User: The target is a bacterial methylmalonyl-CoA mutase, possibly a single domain of it: MGMRPLKILIGKPGLDGHDRGAKVIARALTESGIDVFYTGLHQSAADIADHADREAVDAIGLSILSGAHMTTVPMLLDLLSERDLGSLPVFVGGIIPRDDVASLTKLGVAHIFTPGTPVGAVVEWVSDNIRVRS

The starting binder is a nanobody: QVQLQESGGGLVQAGGSLRLSCAASGSISSFDLLGWYRQAPGKEREFVAAIYRSGTTKYADSVKGRFTISRDNAKNTVYLQMNSLKPEDTAVYYCAVDSIYSDEDGYWGQGTQVTVSS

Predicted complex (target, then binder):
Amino acid sequence: MGMRPLKILIGKPGLDGHDRGAKVIARALTESGIDVFYTGLHQSAADIADHADREAVDAIGLSILSGAHMTTVPMLLDLLSERDLGSLPVFVGGIIPRDDVASLTKLGVAHIFTPGTPVGAVVEWVSDNIRVRS
Amino acid sequence: QVQLQESGGGLVQAGGSLRLSCAASGSISSFDLLGWYRQAPGKEREFVAAIYRSGTTKYADSVKGRFTISRDNAKNTVYLQMNSLKPEDTAVYYCAVDSIYSDEDGYWGQGTQVTVSS
């Protein structure tokens, strides 16, 4: 019975910059009892996939404000598949157009949060939908 | 709130070694990320190495096997051991730390120059 805390990687894929929204989510998840692994700056999709594998996380959350979501998210999903992590849930938050939400969902993204989603709703969704792996 | 000061840079011949130090004005034990970045003239700042709270380390491909990141929590210091240095390692090296509980967008040092001559 998997009673250990969930492990969730929170990342902001991209070239530069900090994302205070990613930190707000990471803090809320941590305060709910989840073991959060925050990747920090300058993490490529490849870095995120490698990190998720090495830390044996239960899910990946991405904060994407750059508009590169249709490049970055599919790349991450492909890299996870190559590592036999294709079943690892990926959820995404940020400014993502409605048509892109449909496309990413079709590709296997577990959930997409709009910018107006309350922090508590993200925590609740994680608690309801993410399970300890192996 | 945390200030970082790098030291240990300098001029070294190709094949040589340097050890960079990054002294923090406060505790580093609670940060999620402790890292080294570098910026060569005319290029964007690039990732070099990181050590995470879990103890996991990560290195840029260009430095794997040559550079080692480490920390000493008692001295609030992060290190970068650089061996087998190449002219392409010439850059200003920056120490950075970050935490999910920080109101700042990470804390960065002022940088230390490393110059590798052929």
């Amino acid at each position: 019975m998997g009673m250990r805390p969930l492990k969730i990687l929170i990342g902001k894929p991209g070239l530069d910059g900090h994302d205070r929204g990613a930190k707000v989510i990471a803090r809320a998840l941590t305060e709910s009892g989840i073991d959060v692994f925050y990747t920090g700056l300058h993490q490529s999709a490849a870095d995120i996939a490698d990190h998720a594998d090495r830390e044996a996380v239960d899910a990946i959350g991405l904060s994407i404000l750059s508009g590169a979501h249709m490049t970055t998210v599919p790349m991450l999903l492909d890299l996870l598949s190559e590592r036999d992590l294709g079943s690892l849930p990926v959820f995404v938050g940020g400014i993502i157009p409605r048509d892109d939400v449909a496309s990413l969902t079709k590709l296997g993204v577990a959930h997409i949060f709009t910018p107006g989603t309350p922090v508590g709703a993200v925590v609740e969704w994680v608690s309801d939908n993410i399970r300890v792996r192996s | 709130q945390v200030q970082l000061q790098e030291s240990g840079g300098g001029l070294v011949q190709a094949g040589g070694s340097l050890r960079l130090s990054c002294a923090a004005s406060g505790s580093i034990s609670s940060f999620d990320l402790l890292g080294w970045y570098r910026q060569a003239p005319g290029k964007e700042r690039e990732f070099v190495a990181a050590i995470y709270r879990s103890g996991t380390t990560k290195y840029a491909d260009s430095v794997k096997g040559r550079f080692t990141i480490s920390r000493d929590n008692a001295k609030n210091t992060v290190y970068l051991q650089m061996n087998s240095l190449k002219p392409e390692d010439t850059a200003v090296y920056y120490c950075a730390v970050d935490s999910i509980y920080s109101d700042e967008d990470g804390y960065w040092g002022q940088g230390t120059q490393v110059t590798v001559s052929s």

How does it sit?

Model: With each chain numbered sequentially, the binder's CDR2 meets the target around Gln43 and the helix from Asp47 to Glu55. CDR3 lies against target Lys23 and Arg27, while framework Tyr37 and Trp108 touch target His42 and Leu41. All structures and binding outcomes here are computed rather than measured.

User: Binder Ser99 hydrogen-bonds through its backbone to target Lys23. Say whether S99R raises binding.

Model: It doesn't; predicted binding drops sharply. No reliable pose emerges, so the cause is uncertain, though arginine may be too bulky here.

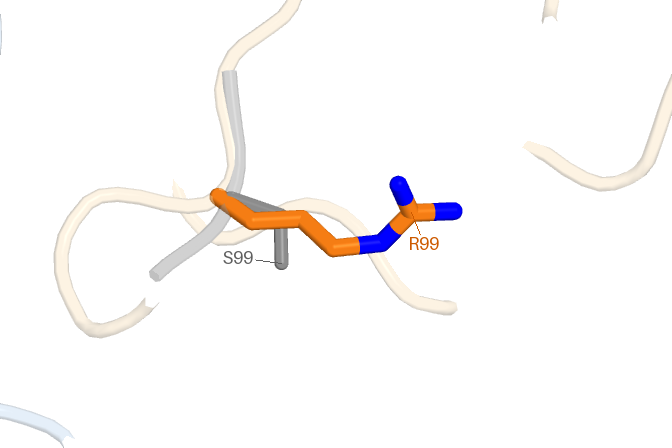
S99R is overlaid on the earlier pose, old side chain gray and new orange, with no target residue (blue in close-ups) near enough to draw. Dashes in these pictures mark polar contacts in a single prediction; the text counts only contacts that most of the models share.

User: Binder Thr56 hydrogen-bonds to target Glu55. How would T56V change the interaction?

Model: It likely wouldn't change it. Valine rests against target Arg54 and Glu55, perhaps making up for the lost bond. The starting design remains the incumbent, the best so far.

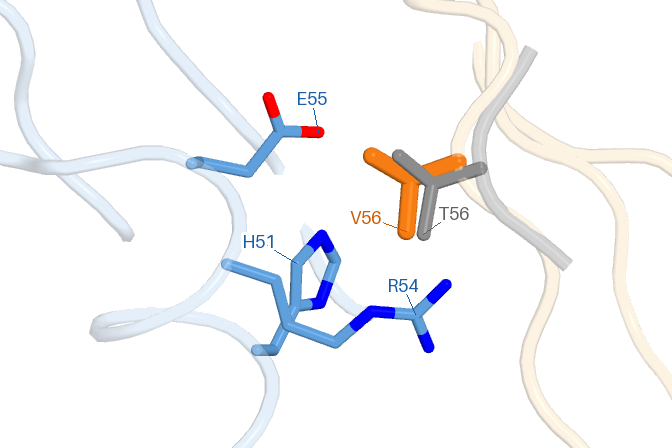
T56V is shown with target His51, Arg54 and Glu55.

User: What is the expected effect of T56Y, replacing that same partner of Glu55?

Model: It is expected to enhance binding, and it enters the incumbent. Tyr56 hydrogen-bonds to target Asp50 and lies against His51 and Arg54, while target Gln43 switches its bond from binder Tyr52 to Lys58. The ring probably covers more of the helix than threonine or valine can.

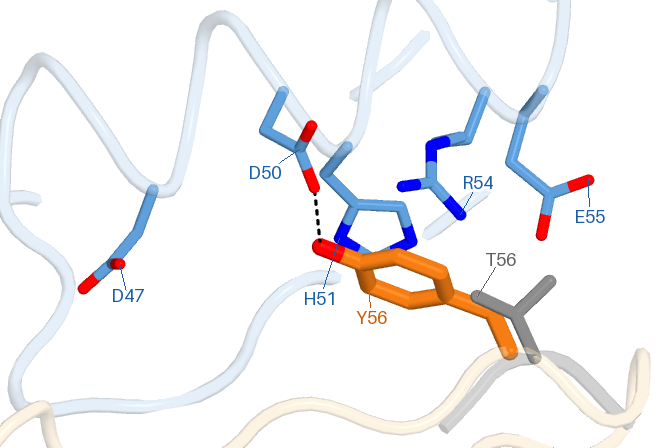
T56Y is shown with target Asp47, Asp50, His51, Arg54 and Glu55.

User: Asp103 in CDR3 has no stable target contact. Would D103W hurt?

Model: No, likely no real effect, and it isn't kept. Trp103 bonds to target Lys23 through its backbone, so the ring itself seems to add little.

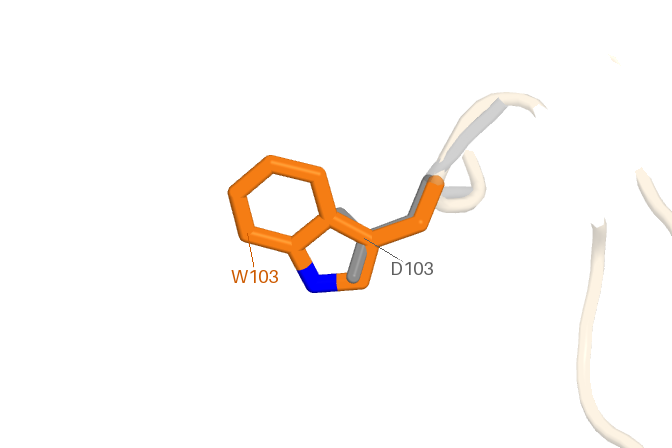
D103W is shown with no target residue in drawing range.

User: Back at Ser99, with its backbone bond to target Lys23, does S99N reduce binding?

Model: Yes, the predicted loss is large, with no dependable pose. Since both asparagine and arginine fare badly, the loop may need a small residue here.

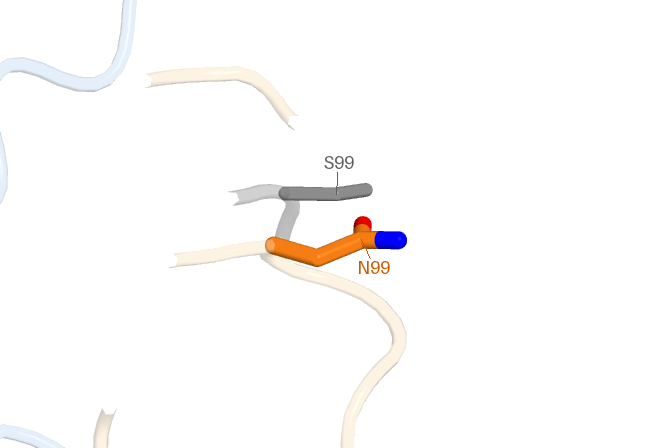
S99N is shown with no target residue near enough to draw.

User: Tyr101 in CDR3 leans on target Arg27. Say whether Y101Q raises binding.

Model: It doesn't; it lowers predicted binding. Glutamine still touches Arg27, but an aromatic face probably suits arginine's flat, charged group better.

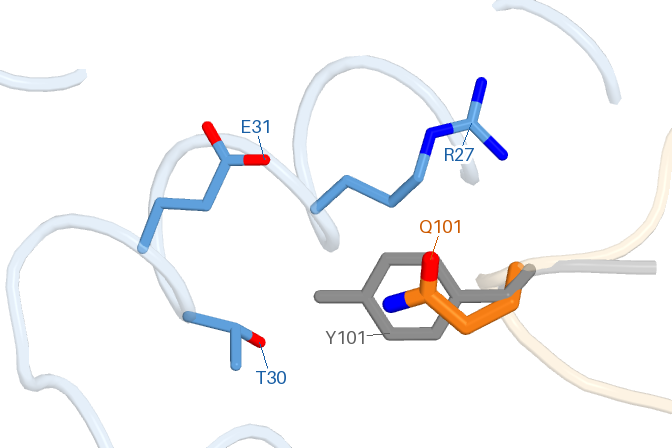
Y101Q is shown with target Arg27, Thr30 and Glu31.

User: In the incumbent, Asp105 of CDR3 makes no persistent contact. How would D105L change the interaction?

Model: Modelled binding is about the same. Leucine finds no lasting partner either, and Asp105 stays.

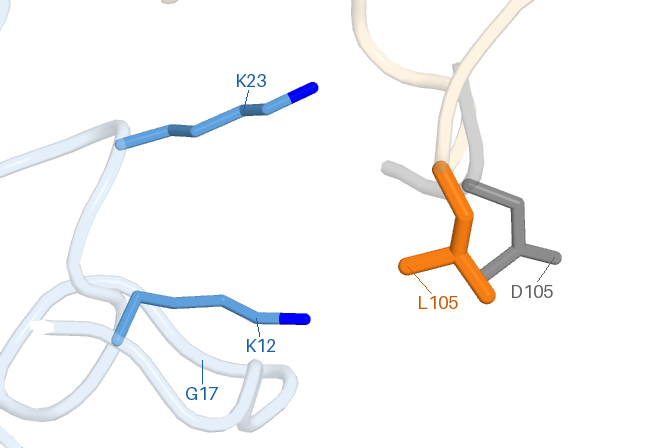
D105L is shown with target Lys12, Gly17 and Lys23.

User: Ser54 in CDR2 hydrogen-bonds to target Glu55. What should I expect from S54I?

Model: It is expected to diminish binding greatly. Isoleucine loses that bond and touches target Phe37. Its branched, nonpolar bulk may fit poorly beside the glutamate.

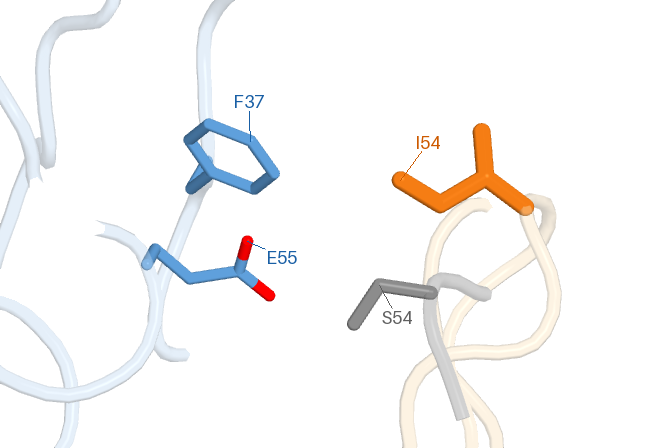
S54I is shown with target Phe37 and Glu55.

User: Ser102 in CDR3 only grazes target Lys23 and Arg27. Would S102W hurt?

Model: Yes, it's predicted to hurt. Trp102 makes a backbone hydrogen bond to Lys23, so the contacts don't explain the decline.

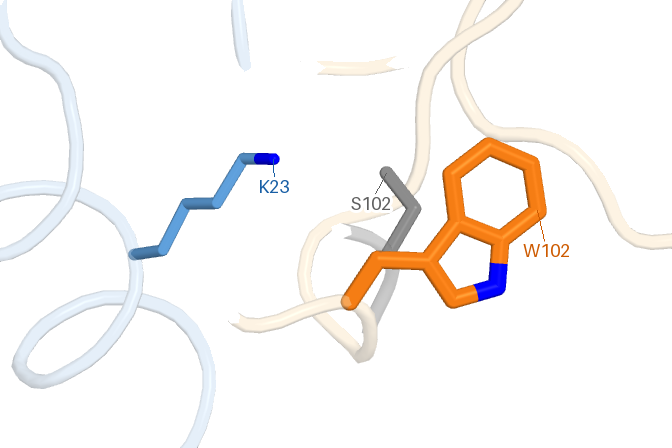
S102W is shown with target Lys23.

User: Does Y101P, removing the tyrosine against target Arg27, reduce binding?

Model: Yes, predicted binding falls steeply, and the pose becomes uncertain. Like glutamine, proline lacks the aromatic ring, and it may also distort the loop's backbone.

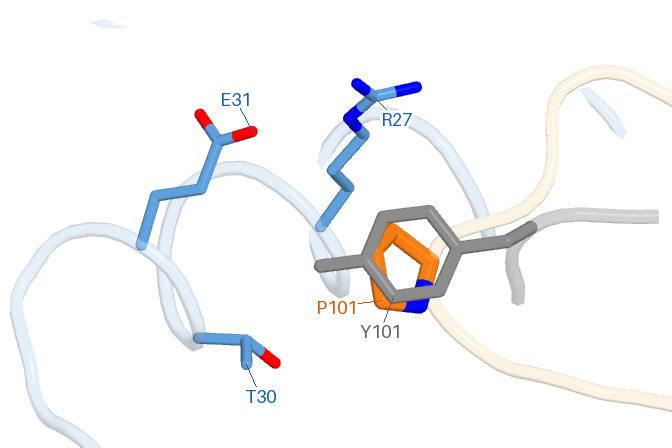
Y101P is shown with target Arg27, Thr30 and Glu31.

User: Say whether S54G, removing the hydroxyl that bonds to target Glu55, raises binding.

Model: It doesn't; computed binding is flat, and Ser54 stays. Glycine scarcely reaches Glu55. The bond thus looks dispensable, which suggests that bulk is the trouble in the isoleucine round.

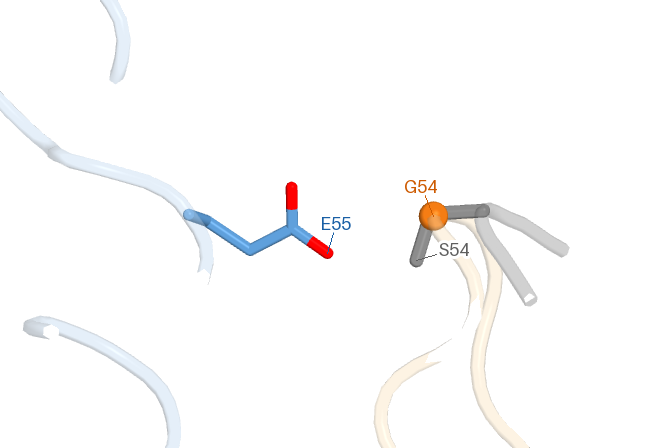
S54G is shown with target Glu55.

User: Asp98 in CDR3 forms a salt bridge with target Lys23. How would D98S change the interaction?

Model: It is predicted to weaken it severely, leaving no trustworthy pose. Short, neutral serine cannot replace the charge pair, which may anchor the loop.

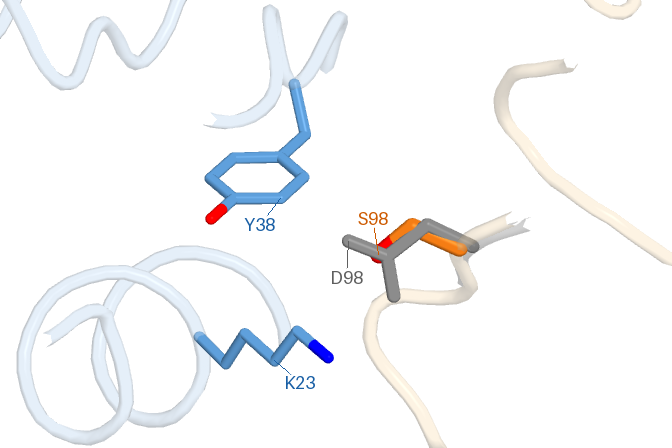
D98S is shown with target Lys23 and Tyr38.

User: Lys58 in CDR2 hydrogen-bonds to target Gln43 and rests against it and Asp47. What is the expected effect of K58T?

Model: It is expected to enhance binding, and it joins T56Y in the incumbent. Thr58 hydrogen-bonds to Asp47. Binder Tyr52 regains its bond to Gln43, and binder Leu33 and Trp108 pick up target Gly40 and Leu41, although Tyr56 loses its bond to Asp50. The shorter side chain may let the surfaces settle closer.

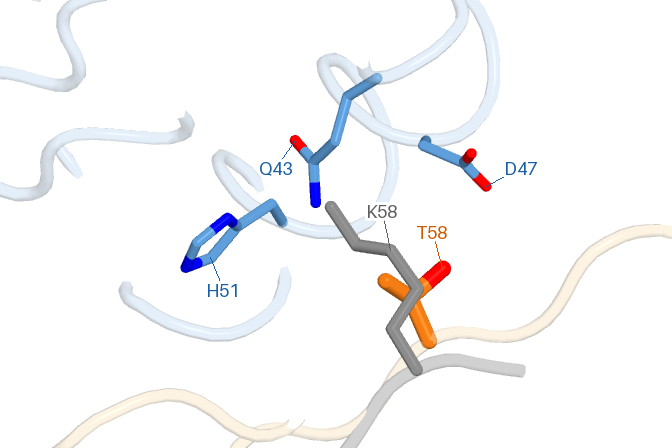
K58T is shown with target Gln43, Asp47 and His51.

User: Binder Tyr56 now lies against target His51 and Arg54 and bonds to the His51 backbone. Would Y56G hurt?

Model: Yes, it's predicted to hurt badly. Glycine just brushes target Glu55. Binder Tyr52 and Thr58 lose their bonds to target Thr39 and Asp47, and new framework contacts appear, suggesting that the binder shifts without a side chain here.

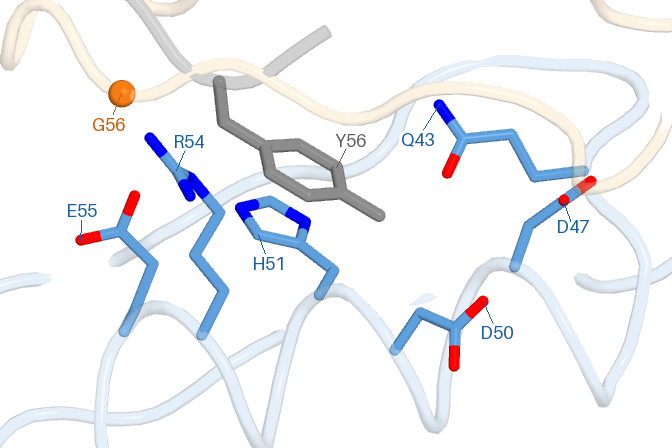
Y56G is shown with target Gln43, Asp47, Asp50, His51, Arg54 and Glu55.

User: Ile100 in CDR3 touches target Ala26, Arg27 and Tyr38, and its backbone bonds to Arg27. Does I100R reduce binding?

Model: No, it increases predicted binding and is kept. Arg100 retains the backbone bond, lies along target Arg27, Val36 and Tyr38, and hydrogen-bonds to Thr30 and the Val36 backbone. Its long stem probably preserves the packing while its tip reaches polar partners. Elsewhere, binder Tyr56 and Ser102 gain bonds to target Asp50 and Lys23, while binder Asp103 loses a salt bridge with Arg27.

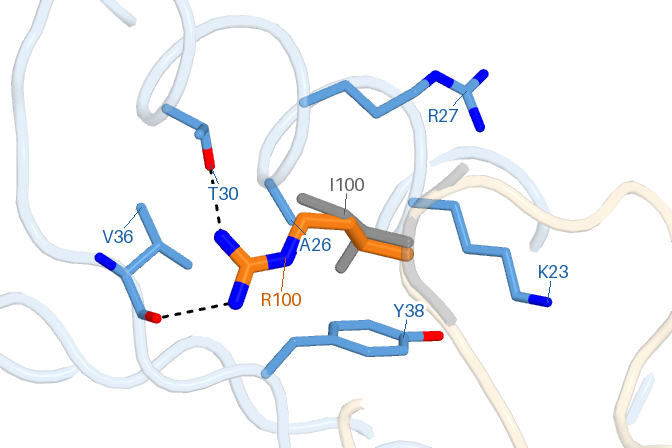
I100R is shown with target Lys23, Ala26, Arg27, Thr30, Val36 and Tyr38.

User: Which design is best overall?

Model: The one carrying T56Y/K58T/I100R, predicted to bind far better than the start, with a confidently modelled interface: QVQLQESGGGLVQAGGSLRLSCAASGSISSFDLLGWYRQAPGKEREFVAAIYRSGYTTYADSVKGRFTISRDNAKNTVYLQMNSLKPEDTAVYYCAVDSRYSDEDGYWGQGTQVTVSS

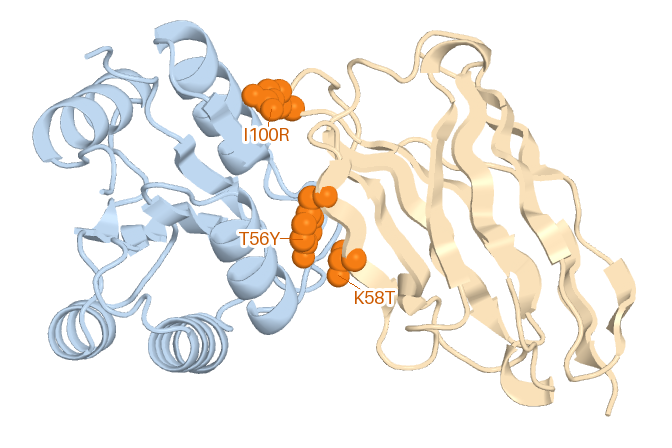
The final complex shows the target in pale blue and the binder in pale orange, with the T56Y/K58T/I100R side chains as orange spheres.

User: What does this target want from a binder?

Model: In CDR2, the predictions favor tyrosine at 56 against target His51 and Arg54, a short hydrogen-bonding threonine at 58 facing Asp47, and a small residue at 54. In CDR3, they favor acidic Asp98 paired with target Lys23, small Ser99, long Arg100 reaching target Thr30 and Val36, and aromatic Tyr101 against target Arg27.

They argue against larger residues at binder positions 54, 99 and 102, against removing the rings at 56 and 101, and against losing the charge at 98. The hydrophobic substitutions at 103 and 105 bring no predicted gain.